The target was a thioredoxin family protein from Cyanobacteriota, possibly a single domain of it. The site centred on a loop rich in proline and arginine, with helix residues alongside.

Target sequence: MRIILYSKPGCHLCEGLQEKLEQIQNLKFELEIRDITTRDDWFQAYQYEVPVLFLADRRSKGIEDAGNERPLPRPSPRVTVQQLESTLKKYL

Starting nanobody: QWQLVESGGGLVQAGGSLRLSCTASGFTLSSLDVGWYRQTAGNEREWVAFIEGDGTTDYADSVEGRFTISRDNAKNTVYLQMNSLKPEDTAVYYCAAYEDGDDGYYTQTYWGQGTPVTVSS

Structure prediction before any mutation:
């Protein structure tokens, strides 16, 4: 399982969410941070919505397509590590 | 029918001040999280300031120390006080309100239509 966090430099809410995701210990996943300022398509899609979380399938051989991303619920700044972990388990 | 409406924008000289208002109708803004965003012509919309339902605030580095976000629940309104304005603050300013579902996740988002601010040199 891969969790994608769309983020940008200077986004304090994004930094807080990333720190909490990195603290999850009872769920195995790959965390991918996407800086929306490095790709025009990410920027156009998410520039006023960061932080945004997606669940991505494991990359298939020969496929690097983000089109298999599913949006996850949008956490508030008050979300706890336990609440994040609990919600992410529902998508496994 | 709900609305979230920004007001208070206009033309101001550099170094001046403006206060923007974000007023809700059709729903209660108290205890919701509210953010201010701005978008310049031909550029991205950027986050400016955020106030949580409990009054906790945060600011983008580019405006910290100059802008203050505040809440007046009696008027169902959130304010952005903008001081020491610079030409680079010229943008359309938007507010958004976020309803929390008590599980740490947002259940509803409301957006305003924007209020233009022009800062001349």
């Amino acid at each position: 399982m891969r969790i994608i966090l769309y983020s940008k430099p200077g986004c304090h809410l994004c930094e807080g969410l990333q720190e909490k995701l990195e603290q999850i210990q009872n769920l195995k996943f790959e965390l991918e941070i996407r800086d929306i300022t490095t790709r025009d398509d990410w920027f156009q899609a998410y520039q006023y919505e960061v932080p945004v979380l997606f669940l991505a399938d494991r990359r298939s051989k020969g496929i690097e397509d983000a089109g298999n991303e599913r949006p996850l619920p949008r956490p508030s700044p008050r979300v706890t590590v336990q609440q994040l972990e609990s919600t992410l388990k529902k998508y496994l | 029918q709900w609305q979230l409406v920004e007001s208070g924008g206009g033309l101001v000289q550099a170094g001046g001040s403006l206060r923007l208002s974000c007023t809700a109708s059709g729903f209660t803004l108290s205890s919701l999280d509210v953010g201010w965003y701005r978008q310049t012509a031909g550029n991205e919309r950027e986050w400016v300031a955020f106030i949580e339902g409990d009054g906790t605030t945060d600011y983008a580095d580019s405006v910290e120390g100059r802008f203050t976000i505040s809440r007046d629940n009696a008027k169902n309104t959130v304010y952005l006080q903008m001081n020491s304005l610079k030409p680079e603050d010229t943008a359309v300013y938007y507010c958004a309100a976020y309803e929390d579902g008590d599980d740490g996740y947002y259940t509803q988002t409301y957006w305003g239509q924007g209020t233009p601010v022009t800062v001349s040199s």

All structures and binding effects here came from computational prediction, not from lab experiments. Numbering is sequential along each chain rather than by an antibody scheme.

At the start, the binder's CDR3 lay along that loop, with Gly104 and Tyr106 hydrogen-bonded backbone to backbone with target Ser76 and Arg74. Binder Asp33, Glu52 and Asp100 formed salt bridges with target Arg78. Each step applied swaps to the best design so far, which I'll call the template.

Step 1, D58Q+G104Q+Y105E, was predicted to bind more weakly than the template. The variant could not be placed reliably. Previously, binder Asp58 had hydrogen-bonded to target His12, and Tyr105 had rested against target Pro73, Arg74, Pro75, Val79 and Thr87. Glutamate probably suited that largely nonpolar patch poorly, though the other swaps may have contributed.

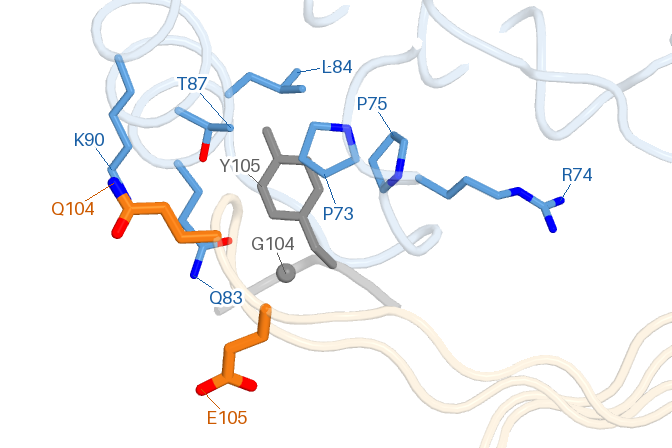
Y105E+G104Q laid onto the earlier pose near target Pro73, Pro75 and Thr87, with old side chains gray, new ones orange and target residues blue. Throughout, dashed lines are the polar contacts of just the one model drawn; the text goes by what most predictions agree on, which may be fewer bonds.

In step 2, the Q108E complex was modelled as no different in strength from the template's. Neither side chain at this CDR3 position kept steady contact with the target, and Gln108 stayed.

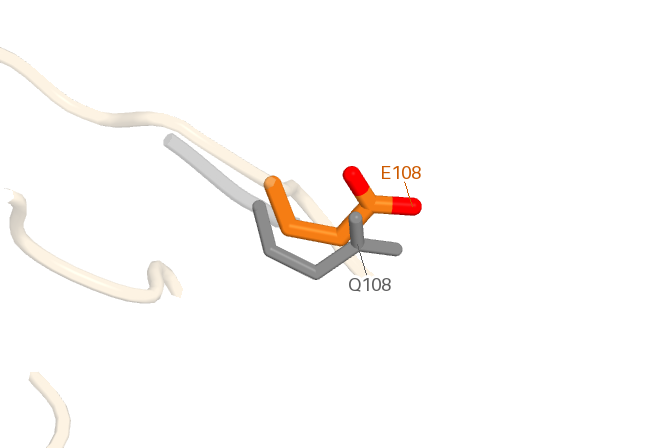
Q108E, with no target residue close enough to draw.

For step 3, Y59F+D102R+Y105V, computed affinity declined. No dependable pose emerged. Binder Tyr59 and Asp102 had only grazed target His12 and Gln83, so my main suspect was the loss of the ring at 105, whose surface a small valine could hardly cover.

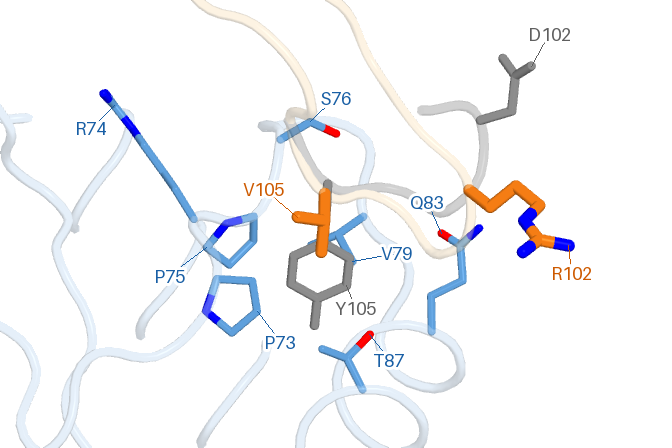
Y105V+D102R near target Pro73, Pro75, Gln83 and Thr87.

Step 4, D33Y+Y105W, was a setback for predicted binding. The binder's placement became uncertain. Tyrosine removed a CDR1 charge that had paired with target Arg78, while tryptophan added bulk at 105, and either could have hurt.

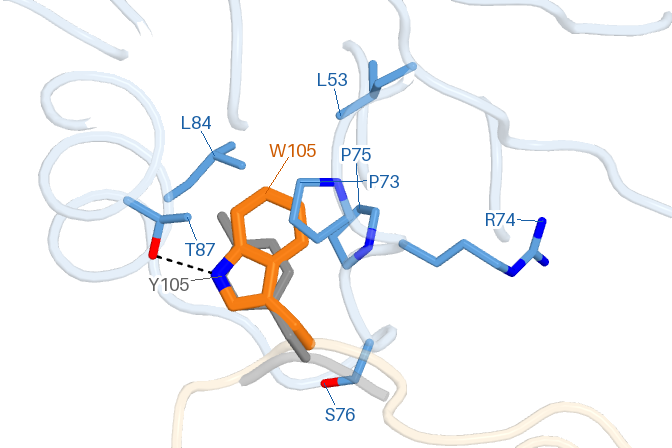
Y105W near target Leu53, Pro73, Pro75 and Leu84.

Step 5, G53I+Y105F, was predicted to bind tighter and became the template. In CDR2, Ile53 leaned on target Arg78, where glycine had made no steady contact. Phe105 gave up tyrosine's hydrogen bond to target Thr87 but kept the packing and added target Leu84. Binder Asp100 also gained a hydrogen bond to target Ser76, while binder Tyr106 left target Pro75. Extra nonpolar contact plausibly helped, but neither swap was tested alone.

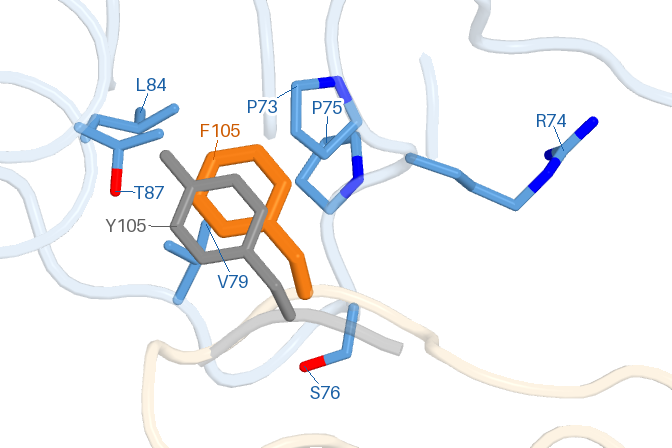
Y105F among target Pro73, Pro75, Val79, Leu84 and Thr87.

With D100Y+Y106L in step 6, the modelled complex was likely tighter, and both swaps were kept. Position 100 traded its salt bridge and hydrogen bond for ring contact with target Pro75, Ser76 and Pro77, and prolines often make good partners for aromatic rings. Leu106 retained the backbone bond and packing with target Arg74, suggesting that a ring was dispensable there. Elsewhere, binder Phe50 gained contact with target Pro77, while Gly104 lost a secondary hydrogen bond and Phe105 slipped off target Val79.

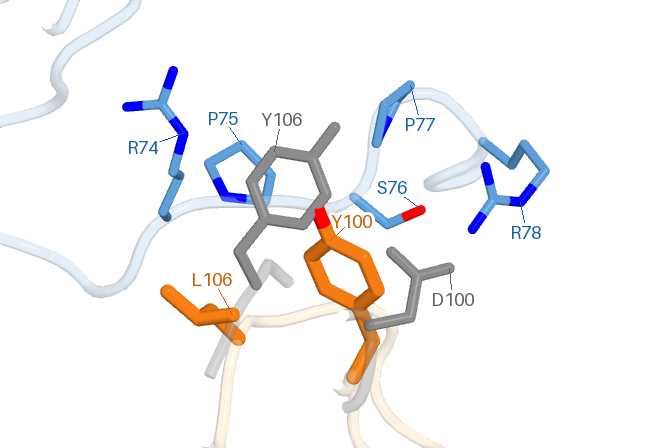
D100Y+Y106L along target Arg74 through Arg78.

In step 7, D33I+D103Q, affinity fell sharply in silico. There was no trustworthy pose to inspect. Binder Asp103 had only brushed the target, so the likelier cause was removing Asp33's salt bridge to target Arg78.

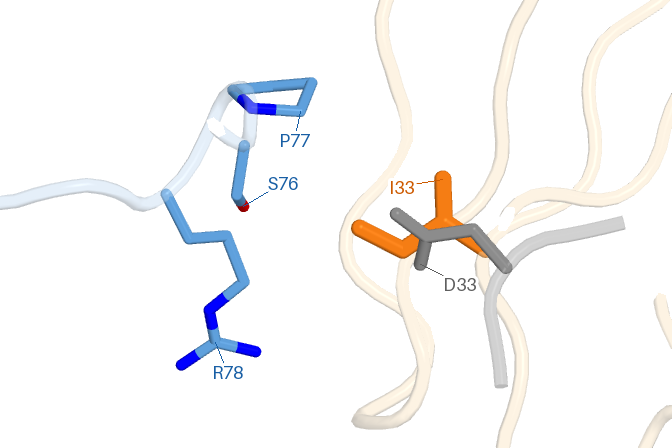
D33I near target Ser76, Pro77 and Arg78.

Step 8, E52S+D103R, was a loss for predicted binding. Glu52 had paired with target Arg78 and rested on Pro77, whereas serine scarcely reached Arg78. Arg103 brought a positive charge near target Lys90, and binder Phe50 lost its contact with target Pro77. Both charge changes looked unfavorable on this basic surface.

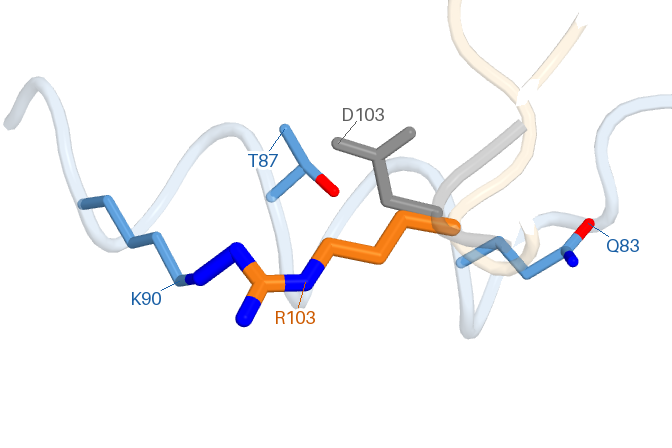
D103R near target Gln83, Thr87 and Lys90.

The step 9 variant, Y100Q+G104V, was predicted to bind far more weakly. It could not be positioned with confidence. Glutamine removed the ring lying against the target's prolines, and branched valine may have disturbed the backbone shape that let Gly104 bond to target Ser76.

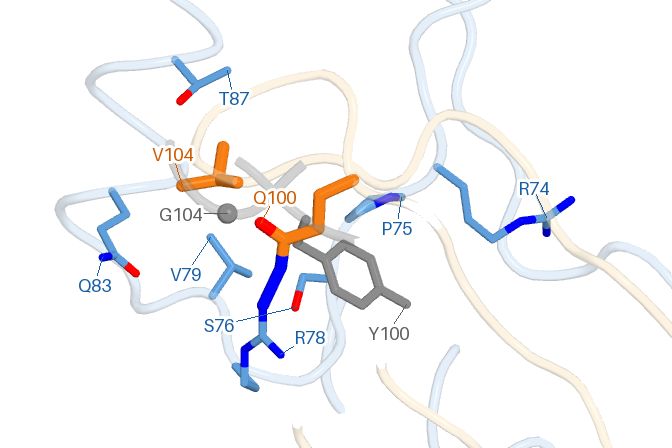
G104V+Y100Q near target Pro75, Ser76 and Val79.

In step 10, I53D+Y100D+F105Y gave a complex expected to be much looser than the template's. No convincing pose was found. Two swaps restored starting residues, and the third replaced the isoleucine touching target Arg78. Added acids apparently could not make up for the lost nonpolar contact.

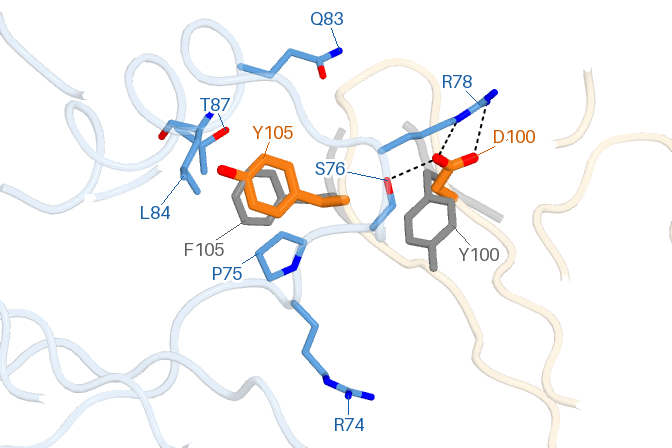
F105Y+Y100D near target Ser76, Arg78, Leu84 and Thr87.

For step 11, D33G+D103L+L106W, computed affinity dropped steeply. The binding geometry was unresolved. Glycine could not supply Asp33's salt bridge, and tryptophan might have crowded the spot where Leu106 met target Arg74, but the effects could not be separated.

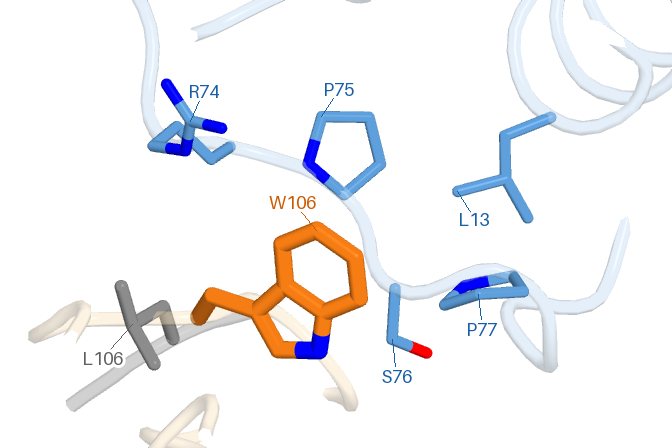
L106W near target Leu13 and Arg74 through Pro77.

Step 12, T109L, was an improvement in predicted binding and joined the template. Neither threonine nor leucine at this CDR3 position touched the target consistently, so the contacts did not explain the gain.

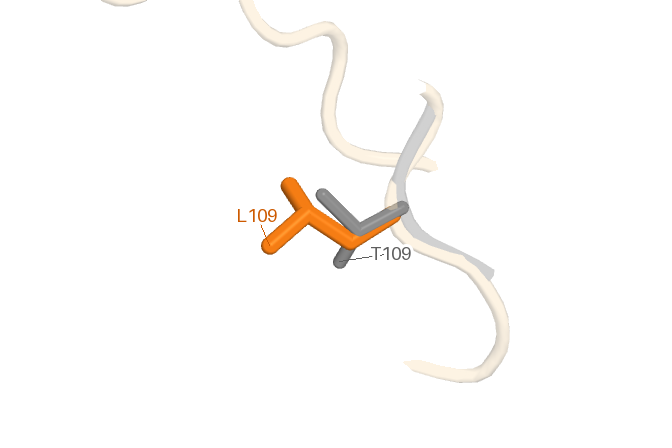
T109L, with no target residue within drawing range.

In step 13, T107L and the template were predicted to bind about equally. This CDR3 position made no lasting target contact before or after, and Thr107 stayed.

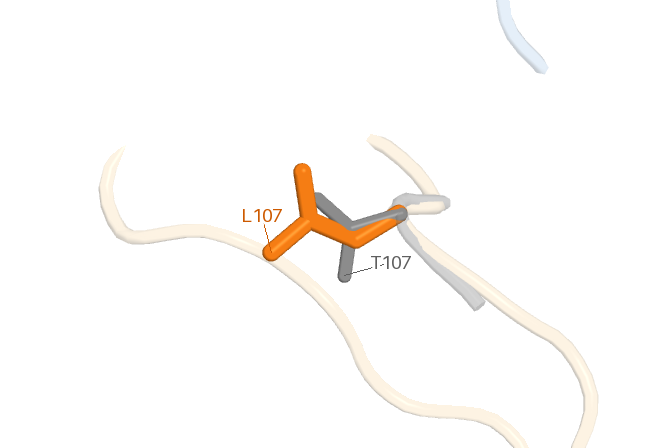
T107L, with no target residue near enough to show.

With D33Y+Y100F+L106P in step 14, the complex was modelled as far looser. It had no reliable pose. Phenylalanine preserved the ring at 100, so I suspected the other swaps more. Tyr33 lacked the charge for target Arg78, and proline, having no backbone NH, could have broken the pairing with target Arg74.

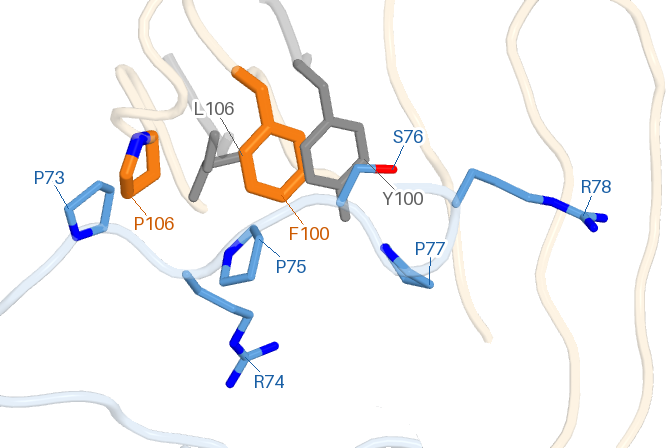
Y100F+L106P along target Pro73 through Arg78.

In step 15, L32Y+T57A+D58H, affinity improved in silico, and all three swaps were carried forward. Asp58 in CDR2 had by then no steady partner, whereas His58 settled against target Leu13. Framework Asp61 gained a salt bridge to target Lys8, although Tyr100 lost target Pro77. Positions 32 and 57 made no steady contact either way, leaving His58 a plausible but unproven source of the gain.

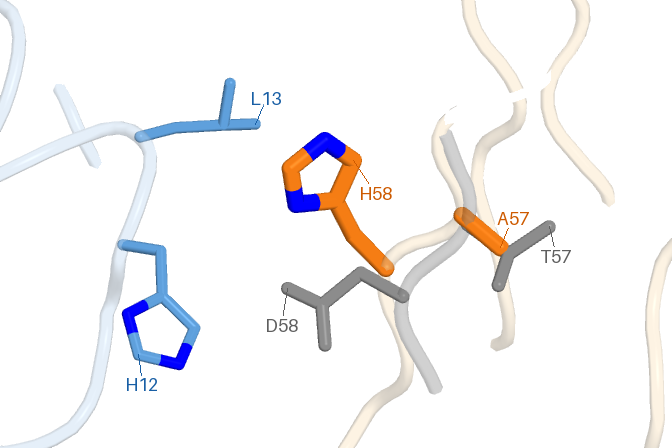
D58H+T57A near target His12 and Leu13.

Step 16, H58D+Y98E+L106P, was a large move backward in predicted binding. Pro106 touched target Pro73 but lost leucine's backbone bond and packing with Arg74, consistent with the missing NH. Asp58 gave up target Leu13 and only skimmed His12, while Glu98 lost tyrosine's faint contact with target Arg74.

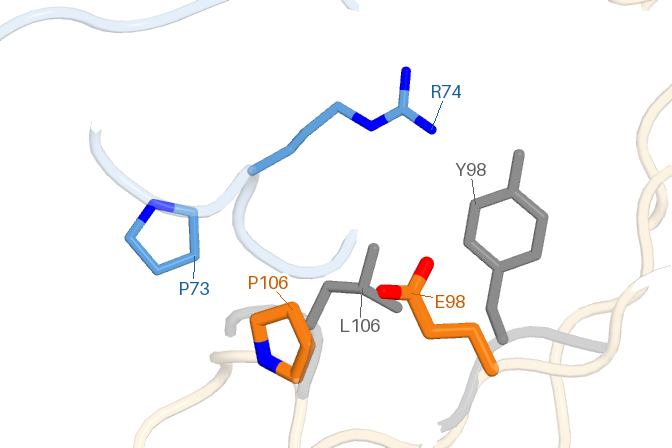
L106P+Y98E near target Pro73 and Arg74.

The step 17 variant, D103H+F105W, was predicted to bind more weakly. His103 remained as peripheral as aspartate. Trp105 kept phenylalanine's partners, added target Leu53 and Arg74, and hydrogen-bonded to target Thr87. Those richer contacts did not account for the decline, though a tight fit or the lost negative charge might have.

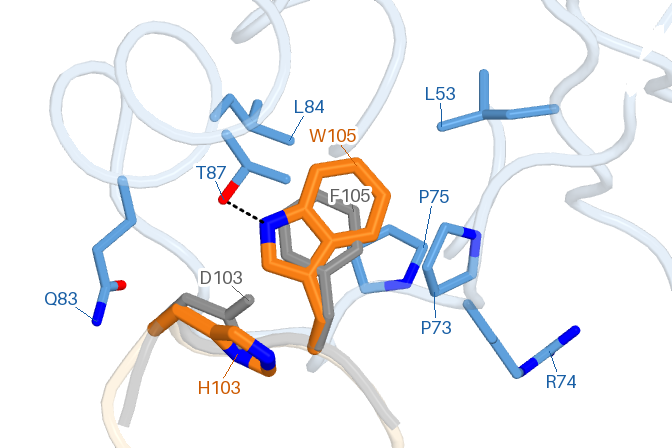
F105W+D103H near target Leu53, Pro73, Leu84 and Thr87.

In step 18, Y100T+F105Q gave a complex expected to be much looser. Its pose was undetermined. Tyr100 had lain against target Ser76, and Phe105 against target Pro73, Pro75, Leu84 and Thr87. Smaller, polar side chains presumably could not replace those rings.

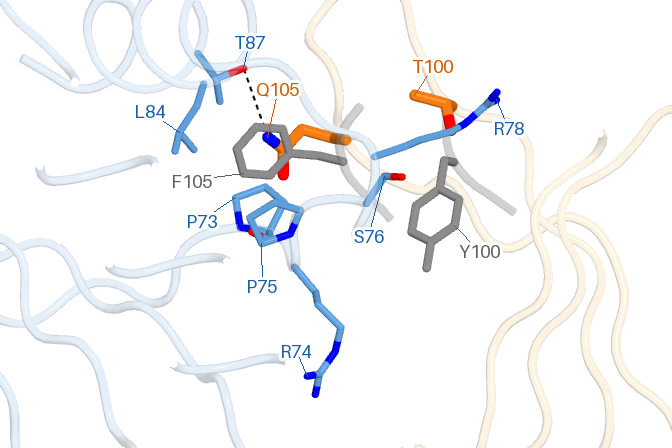
F105Q+Y100T near target Pro75, Ser76, Leu84 and Thr87.

The best design was therefore the template from step 15, carrying L32Y+G53I+T57A+D58H+D100Y+Y105F+Y106L+T109L. It was predicted to bind far better than the starting nanobody, with a confidently modelled interface.

Final sequence: QWQLVESGGGLVQAGGSLRLSCTASGFTLSSYDVGWYRQTAGNEREWVAFIEIDGTAHYADSVEGRFTISRDNAKNTVYLQMNSLKPEDTAVYYCAAYEYGDDGFLTQLYWGQGTPVTVSS

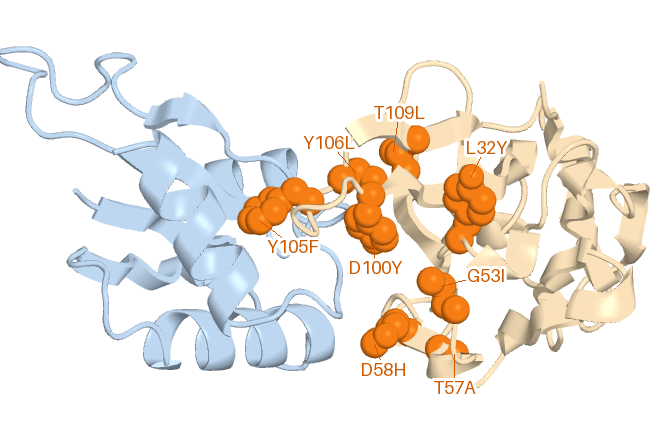
The final complex, with the target pale blue, the binder pale orange and side chains that differ from the start as orange spheres.

So, the predictions favored a binder whose CDR3 paired with the target loop's backbone, through glycine at 104 and leucine at 106, with phenylalanine at 105 covering target Pro73, Pro75, Leu84 and Thr87. Around target Ser76, Pro77 and Arg78, they favored a mix of charge and packing: acids at binder 33 and 52, plus Phe50, Ile53 and Tyr100. At the edges, binder His58 met target Leu13, binder Asp61 paired with target Lys8, and framework residues rested on target Tyr48. Leucine at binder 109 helped for no visible reason.

The predictions disfavored variants that removed the acid at binder 33 or 52, enlarged Gly104, put proline at 106, or made 105 small, polar or as bulky as tryptophan. Every variant replacing Asp103 also fared worse. All of these swaps came bundled with others, so treat them as patterns to avoid rather than isolated effects.